Interviewer: The most distinctive feature of this site is a lone tryptophan, broad and greasy, with acidic residues close by in the chain. It belongs to the damage-inducible protein DinB from Deinococcus, and the binder is a 66-residue minibinder. Here are the two sequences.
Target, DinB: MTQTADQTLLDVVLDSWNRNNSILLNLLQAMSEGGLEARPMEGSPSLAAQFTHMRDVRLFFVSQTAPEFAENLPVLFREEDDDWQAERDPGRIAQMLQDSANIVTKAVQSRTEAGLPLSGAHVAYDHPLLLLQHLLWHEGYHVGQMMLALKASGRTMSEEQSMPLIWDVWRREW
Starting binder: MKEKQSILYLASALIFSKEDNAEFFAKILKEYADKHMSDEVRDKVEELYEKGNYKEVAKLVKREAK

Folding the sequences together gives this model.
């Protein structure tokens, strides 16, 4: 199949999305004991809450703009009586991140290939790739907060630790 | 029930955020309550929303979603 310029761009942007998700999974796997409970400051969301939030934002925007891709997901939350709790099991968080990343990919790929926007009642993207750009920005925002939370709790990642988990993901040849 | 599923994702996103898009998310949840919930629930949601208690809006709407 002859690759068009639009298909090449789609492949590159989807690759960047996968790299973004890999960074989140790398951080999760490298996290020391207590890291998921760390916070940037008193009253701010923990890392566990921020991972849960990012996954749910992914699914909210897909459910608004391409709801057929947001069906059949497992239970979103651990429920304790009347309150919701962030997911705190690293394996379940990893699965949530991988599953939601796949859902975003499918929605964006489908709409892009069909030449259709992502549009819903409260949010619209004139081009489906803008959802990926929005989510990349949003999740970079939260990674910054999470790195500060680790530092505030005495879990600062050195450059030697963070280089392969974050920055080498972007600069490596694939 | 796709609208309900979307609202549950939104409620969760708001509960676990600090304040990013809190009013925007809460407004969408209030609109859902206005459309689908009893007068008593709608009044409570409006009271919470007007006071800026956006996480409480999310908790109430999630609890009462059908």

Interviewer: The tryptophan is W84. What else is around it, and how far can we trust the picture?

Designer: On the target, F77 and V75 extend the greasy surface, F60 and L59 form another patch, and H53, D56, E79 and H122 add polar or charged spots. The binder covers these mostly with helix 1, helped by helices 2 and 4. Every structure and every verdict here is computed; nothing has been measured.

Interviewer: Start with I28H. In the template, binder I28 sits on helix 2 and packs against target H122. What does histidine do there?

Designer: The candidate is a poorer predicted binder, so the template stays. H28 still packs on H122. Perhaps a polar ring is a weaker partner here than a purely greasy side chain.

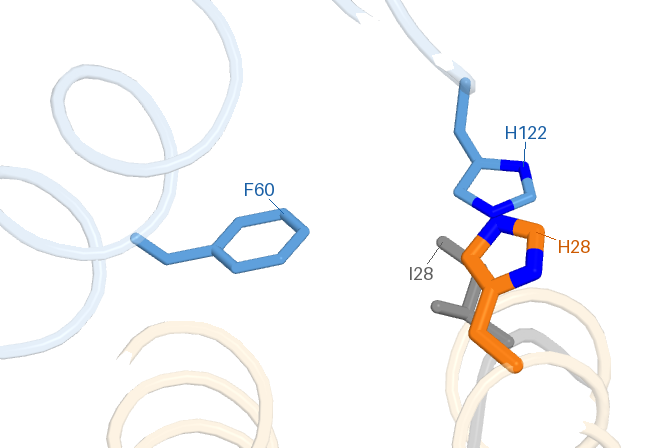
Binder substitution I28H near target F60 and H122, with the old side chain gray, the new one orange and the target residues blue. Dashes in these pictures mark polar contacts in a single prediction; the text counts only contacts that most of the models share.

Interviewer: Next is F24I, also on helix 2. F24 only grazes target H122. Does the ring matter?

Designer: The substitution is predicted to be neutral, and the template is kept. I24 has no steady contact with the target. So little was touching before that there was probably little to lose.

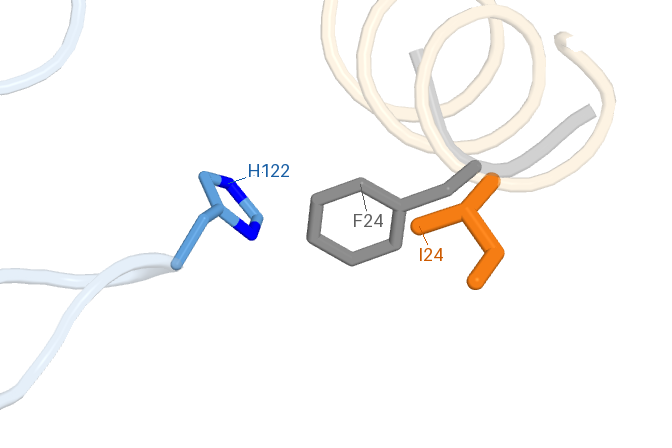
Binder substitution F24I beside target H122.

Interviewer: Now Y9N, in helix 1. Y9 packs on target L59, F60, S63 and L73, and its side chain hydrogen-bonds to the backbone of A70. Can a small polar residue replace it?

Designer: Predicted binding is weaker, and the template stands. N9 keeps only L59, and nearby S6 loses its hydrogen bond to Q64. Asparagine is polar but has no aromatic ring to cover the greasy patch, which likely explains the drop.

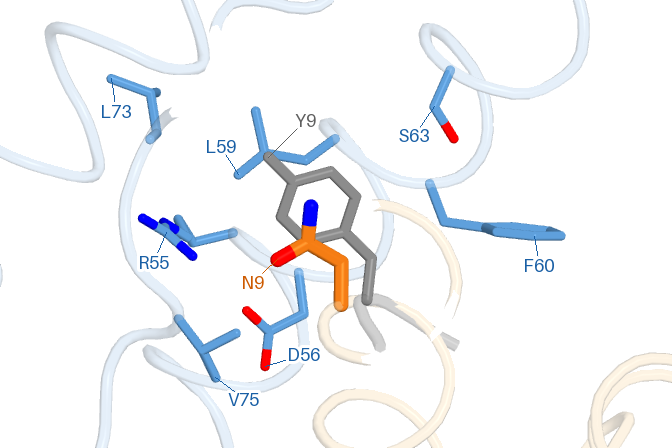
Binder substitution Y9N among target residues including L59, F60, S63 and L73.

Interviewer: The following candidate joins three: Y9V/I28K/K62Q. Y9 and I28 have the contacts we've described. K62, on helix 4, forms a salt bridge with target E79 and packs on W84.

Designer: Computed binding goes down sharply, so this one is dropped. The model no longer places any of the three new side chains dependably against the target. Valine lacks the ring, lysine puts a charge where isoleucine was, and glutamine gives up a charge facing E79. Any of these could hurt, and the trio can't say which does.

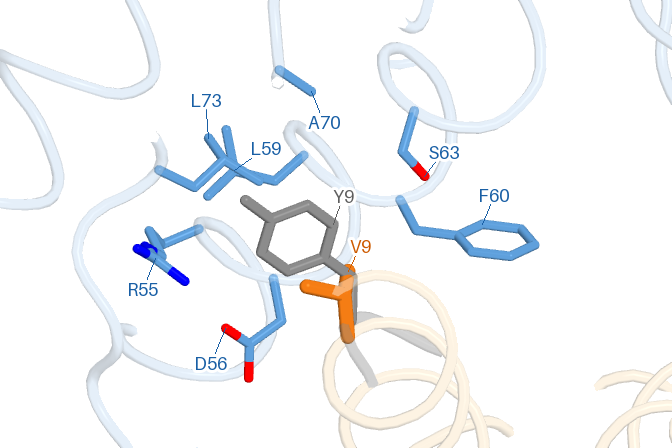
Binder substitution Y9V, from the candidate Y9V/I28K/K62Q, near target L59, F60, S63, A70 and L73.

Interviewer: Then Y9Q alone, against the same tyrosine contacts. Glutamine is longer than asparagine. Is that enough?

Designer: It is predicted to bind more weakly, and the template remains. Q9 holds on to L59 alone. The extra length doesn't restore the lost contacts, which again suggests that the aromatic ring matters.

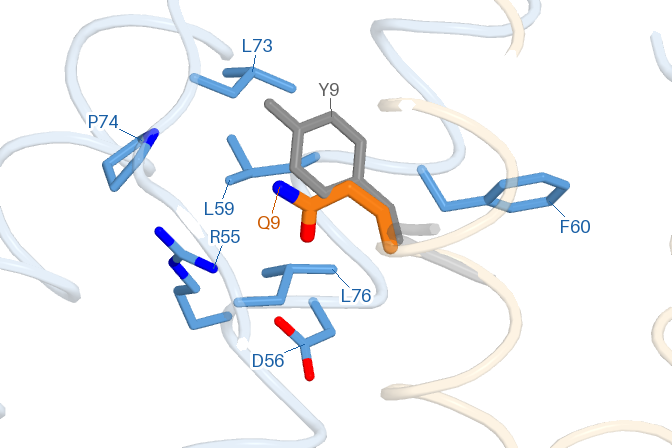
Binder substitution Y9Q near target L59, F60 and L73.

Interviewer: F16A is a drastic cut. F16, near the end of helix 1, packs on target A49, T52, H53, W84, Q85 and A86. What happens when the ring goes?

Designer: Predicted binding is stronger, and F16A becomes the template. A16 touches only H53 and W84, while Y9 gains V75 and S17 gains P45. K62 loses its packing on W84. The contact list alone wouldn't foretell this gain; one inference is that the big ring was a poor fit for its size.

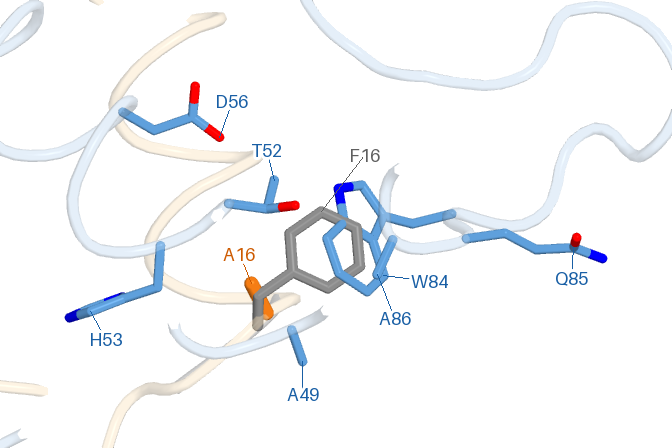
Binder substitution F16A near target A49, T52, H53, W84, Q85 and A86.

Interviewer: From that template comes F25Y/E31D/K66Q. F25, on helix 2, and K66, at the tail, have no steady target contact. E31, also on helix 2, only grazes H122.

Designer: The combination is predicted to be deleterious, and the template is unchanged. Y25 grazes H53 and V57, D31 still grazes H122, and Q66 hydrogen-bonds to E79. Meanwhile Y9 loses its bond to the backbone of A70. That loss may contribute, but the contacts don't single out a culprit.

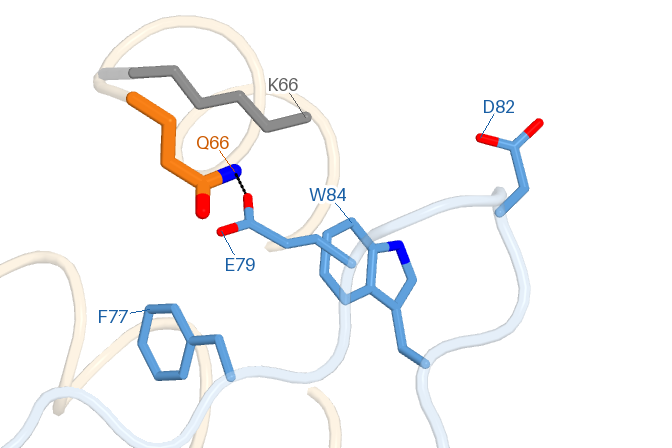
Binder substitution K66Q, from the candidate F25Y/E31D/K66Q, near target F77, E79, D82 and W84.

Interviewer: Consider L8A/A13V/R63K. On helix 1, L8 packs on V75, while A13 packs on D56 and its backbone hydrogen-bonds to H53. On helix 4, R63 lies near D82.

Designer: This is a much poorer predicted binder, and the template holds. A8 still meets V75, and V13 touches D56 and V57, but the backbone bond to H53 is gone. S17 loses P45 and H53, and K63 has no steady contact. The bulkier valine may disturb the helix's fit, though three changes came at once.

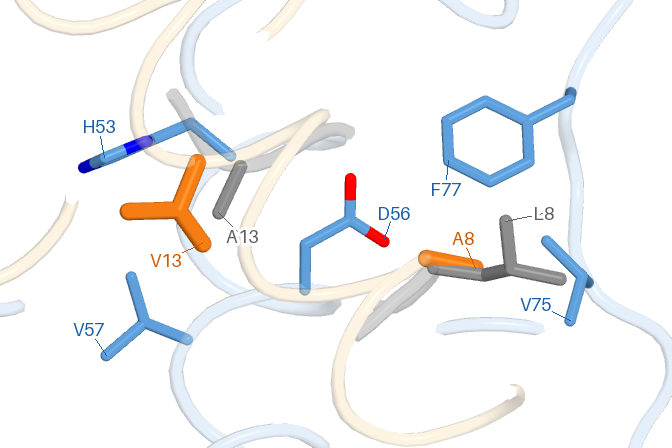
Binder substitutions L8A and A13V, from the candidate L8A/A13V/R63K, near target H53, D56, V57, V75 and F77.

Interviewer: L8M/A16I/E19Q puts bulk back at position 16. L8 packs on V75, A16 on H53 and W84, and E19, in the loop after helix 1, grazes Y141 and H142.

Designer: Computed binding goes down, and the template stays. Yet contacts multiply: I16 reaches A49, T52, F77, W84, Q85 and A86, M8 moves to W84, and Q19 hydrogen-bonds to H53. Y9, however, loses V75 and its bonds to the backbone of A70 and L73. Size at position 16 is again a plausible problem, but not an isolated one.

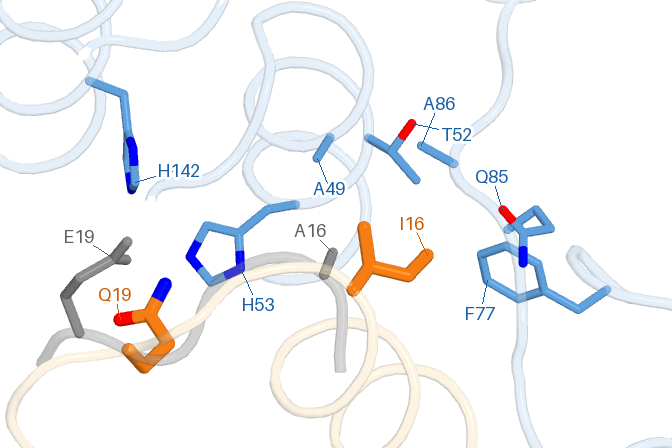
Binder substitutions A16I and E19Q, from the candidate L8M/A16I/E19Q, near target A49, T52, H53, F77, Q85, A86 and H142.

Interviewer: K66Q now comes alone. K66 has no steady contact in this template. Does removing its charge matter?

Designer: It is predicted to be neutral, so the template isn't replaced. Q66 has no steady contact either, which fits the flat result.

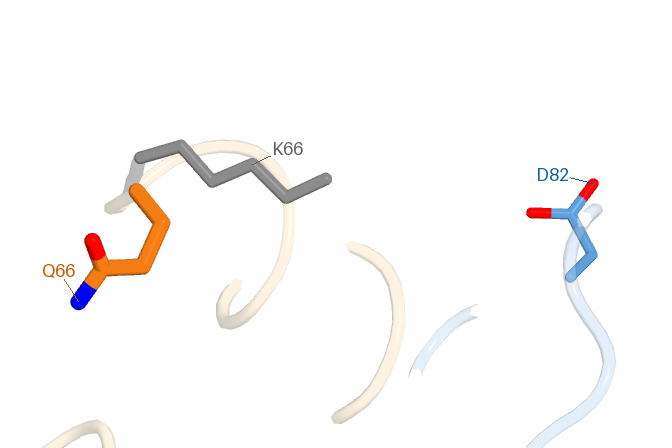
Binder substitution K66Q near target D82.

Interviewer: S17I, in the loop after helix 1, swaps a small polar residue for a greasy one. S17 packs on P45 and H53.

Designer: Predicted binding hardly moves, and the template carries on. I17 keeps both contacts and adds Q50 and H142, while Y9 trades its bond to the backbone of A70 for one to E71 and loses S63. The gains and losses may roughly cancel.

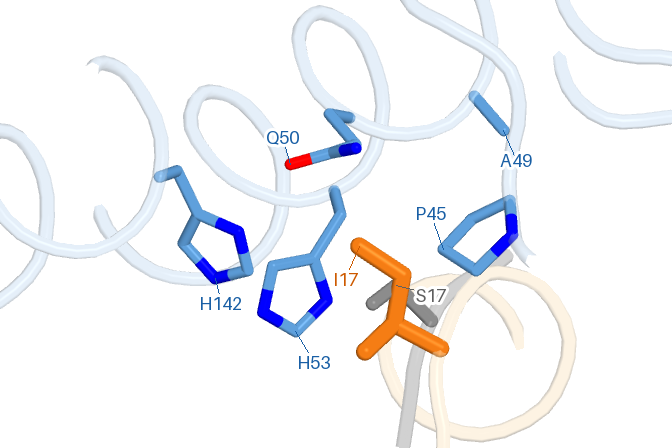
Binder substitution S17I near target P45, A49, Q50, H53 and H142.

Interviewer: Another trio: L10G/F25Y/K62F. L10, on helix 1, packs on F60. F25 has no steady contact, and K62 now packs on F77.

Designer: This candidate is predicted to bind more tightly, and all three substitutions enter the template. F62 packs on V75, F77 and W84, Y25 packs on F60, and F24 now reaches F60 and F61. G10 merely grazes F60. An aromatic ring suits the greasy surface around W84, so K62F is a reasonable suspect, but the credit stays shared.

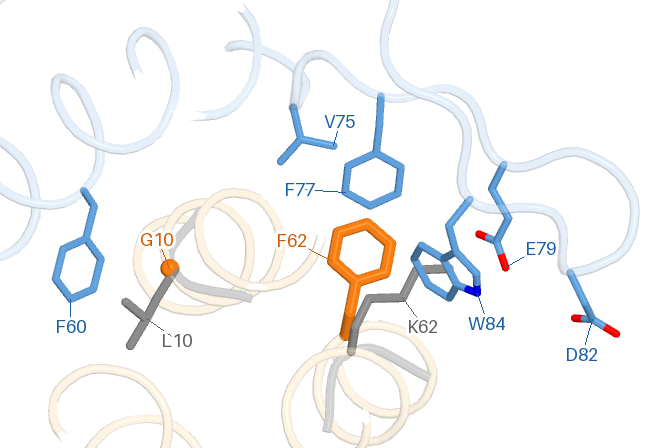
Binder substitutions L10G and K62F, from the candidate L10G/F25Y/K62F, near target F60, V75, F77, E79, D82 and W84.

Interviewer: On that template, S12G/E19Q/R63Y. S12 hydrogen-bonds to D56 and packs on F77, E19 hydrogen-bonds to H53 and H138, and R63 packs on W84.

Designer: It is a poorer predicted binder, and the template survives. G12 only grazes D56 and W84, Q19 has no steady contact, and Y63 shifts to D82. Glycine has no side chain to bond with D56, and glutamine lacks the negative charge facing two histidines. Either loss could matter; the test doesn't separate them.

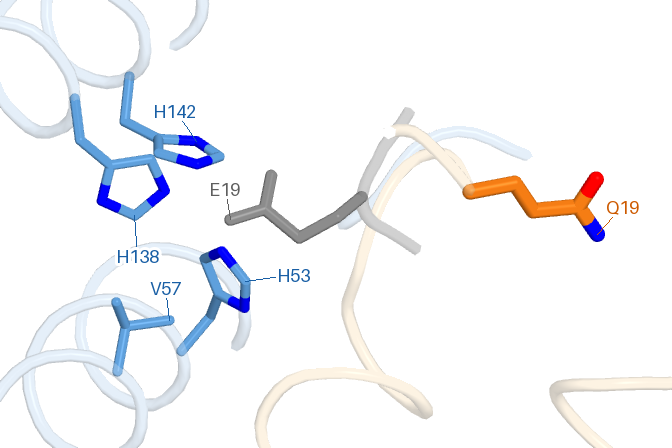
Binder substitution E19Q, from the candidate S12G/E19Q/R63Y, near target H53, V57, H138 and H142.

Interviewer: N21D adds a negative charge in the loop before helix 2, where N21 has no steady contact.

Designer: The prediction is neutral, and the template is kept. D21 finds no partner on the target either, so a flat result is unsurprising.

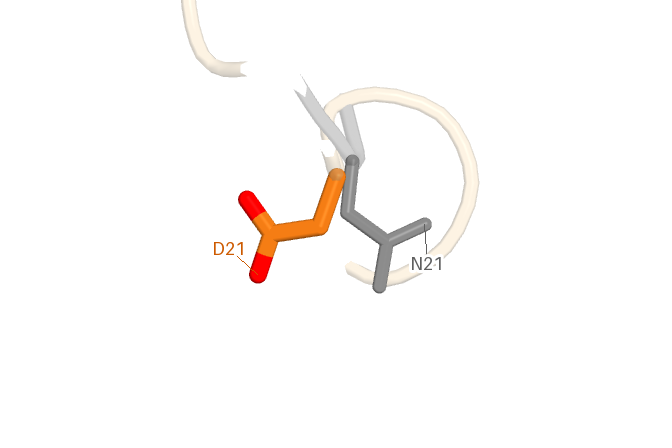
Binder substitution N21D, with no target residue close enough to be drawn.

Interviewer: K66Q returns, but in this template K66 forms a salt bridge with E79. Does it count now?

Designer: Computed binding is about level, and the template keeps its lysine. Q66 loses the salt bridge and gains nothing steady. Perhaps this charge pair contributes little on balance.

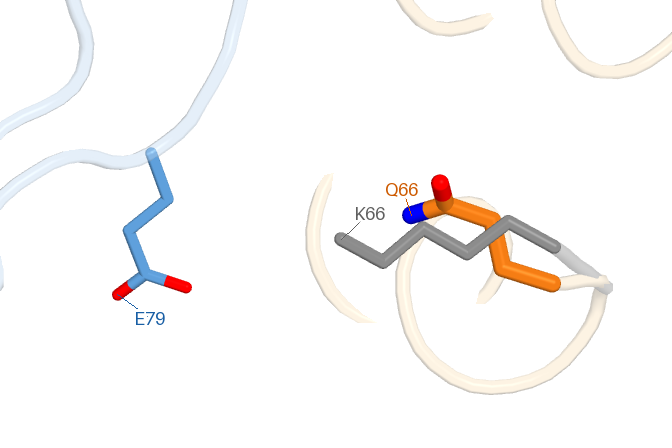
Binder substitution K66Q near target E79.

Interviewer: And K27G, on helix 2, where K27 has no steady contact?

Designer: Again, no real change is predicted, and the template stays as it is. G27 touches nothing steadily. F24 swaps F60 for H122, with no clear effect on the prediction.

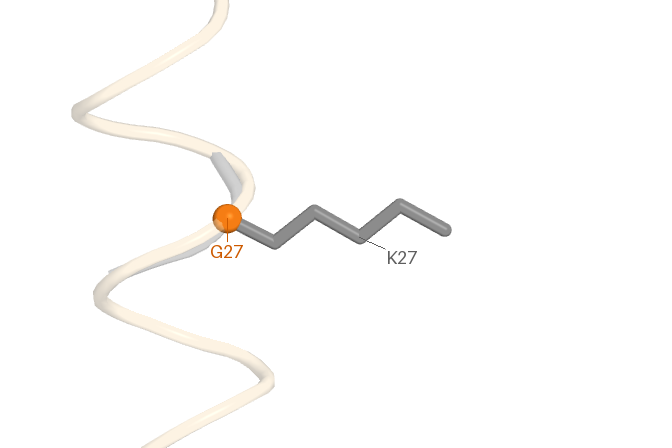
Binder substitution K27G, with no target residue close enough to be drawn.

Interviewer: So which design finishes on top?

Designer: The template carrying F16A/L10G/F25Y/K62F. It is a far better predicted binder than the starting design, and its interface is modelled with confidence.
Best design: MKEKQSILYGASALIASKEDNAEFYAKILKEYADKHMSDEVRDKVEELYEKGNYKEVAKLVFREAK

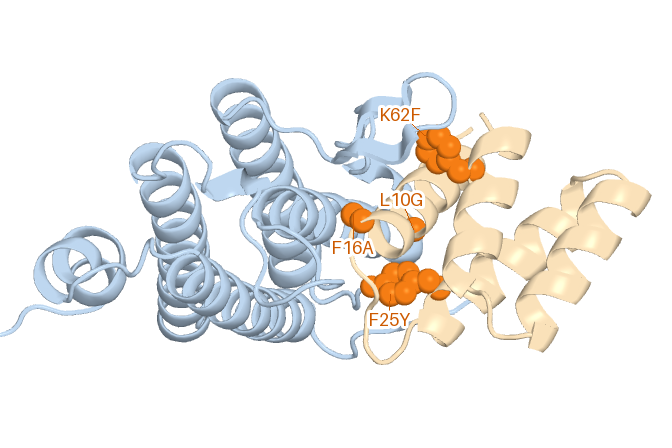
The whole modelled complex, with the target pale blue, the binder pale orange and the side chains that differ from the start shown as orange spheres.

Interviewer: What does this target want from a binder?

Designer: The predictions favor a tyrosine at position 9, covering L59, F60, L73 and V75 while bonding to nearby backbone. Asparagine and glutamine each weaken the prediction on their own, and valine appears only in a failing trio. Position 28 favors greasy isoleucine against H122: histidine alone does worse, and lysine was in that same trio.

Position 16 favors a small residue. Alanine improves on phenylalanine, and isoleucine is part of a weaker candidate despite its many contacts. So touching more of the target is not a goal in itself.

Around W84, F77 and V75, phenylalanine at 62 looks promising, though it arrived with L10G and F25Y. Keeping S12 near D56, E19 near H53 and H138, and a small A13 beside H53 is prudent but less certain, since those positions changed only in groups. Positions 17, 21, 27 and 66 look tolerant to the single substitutions tried, so they are expected to offer less leverage than the greasy core.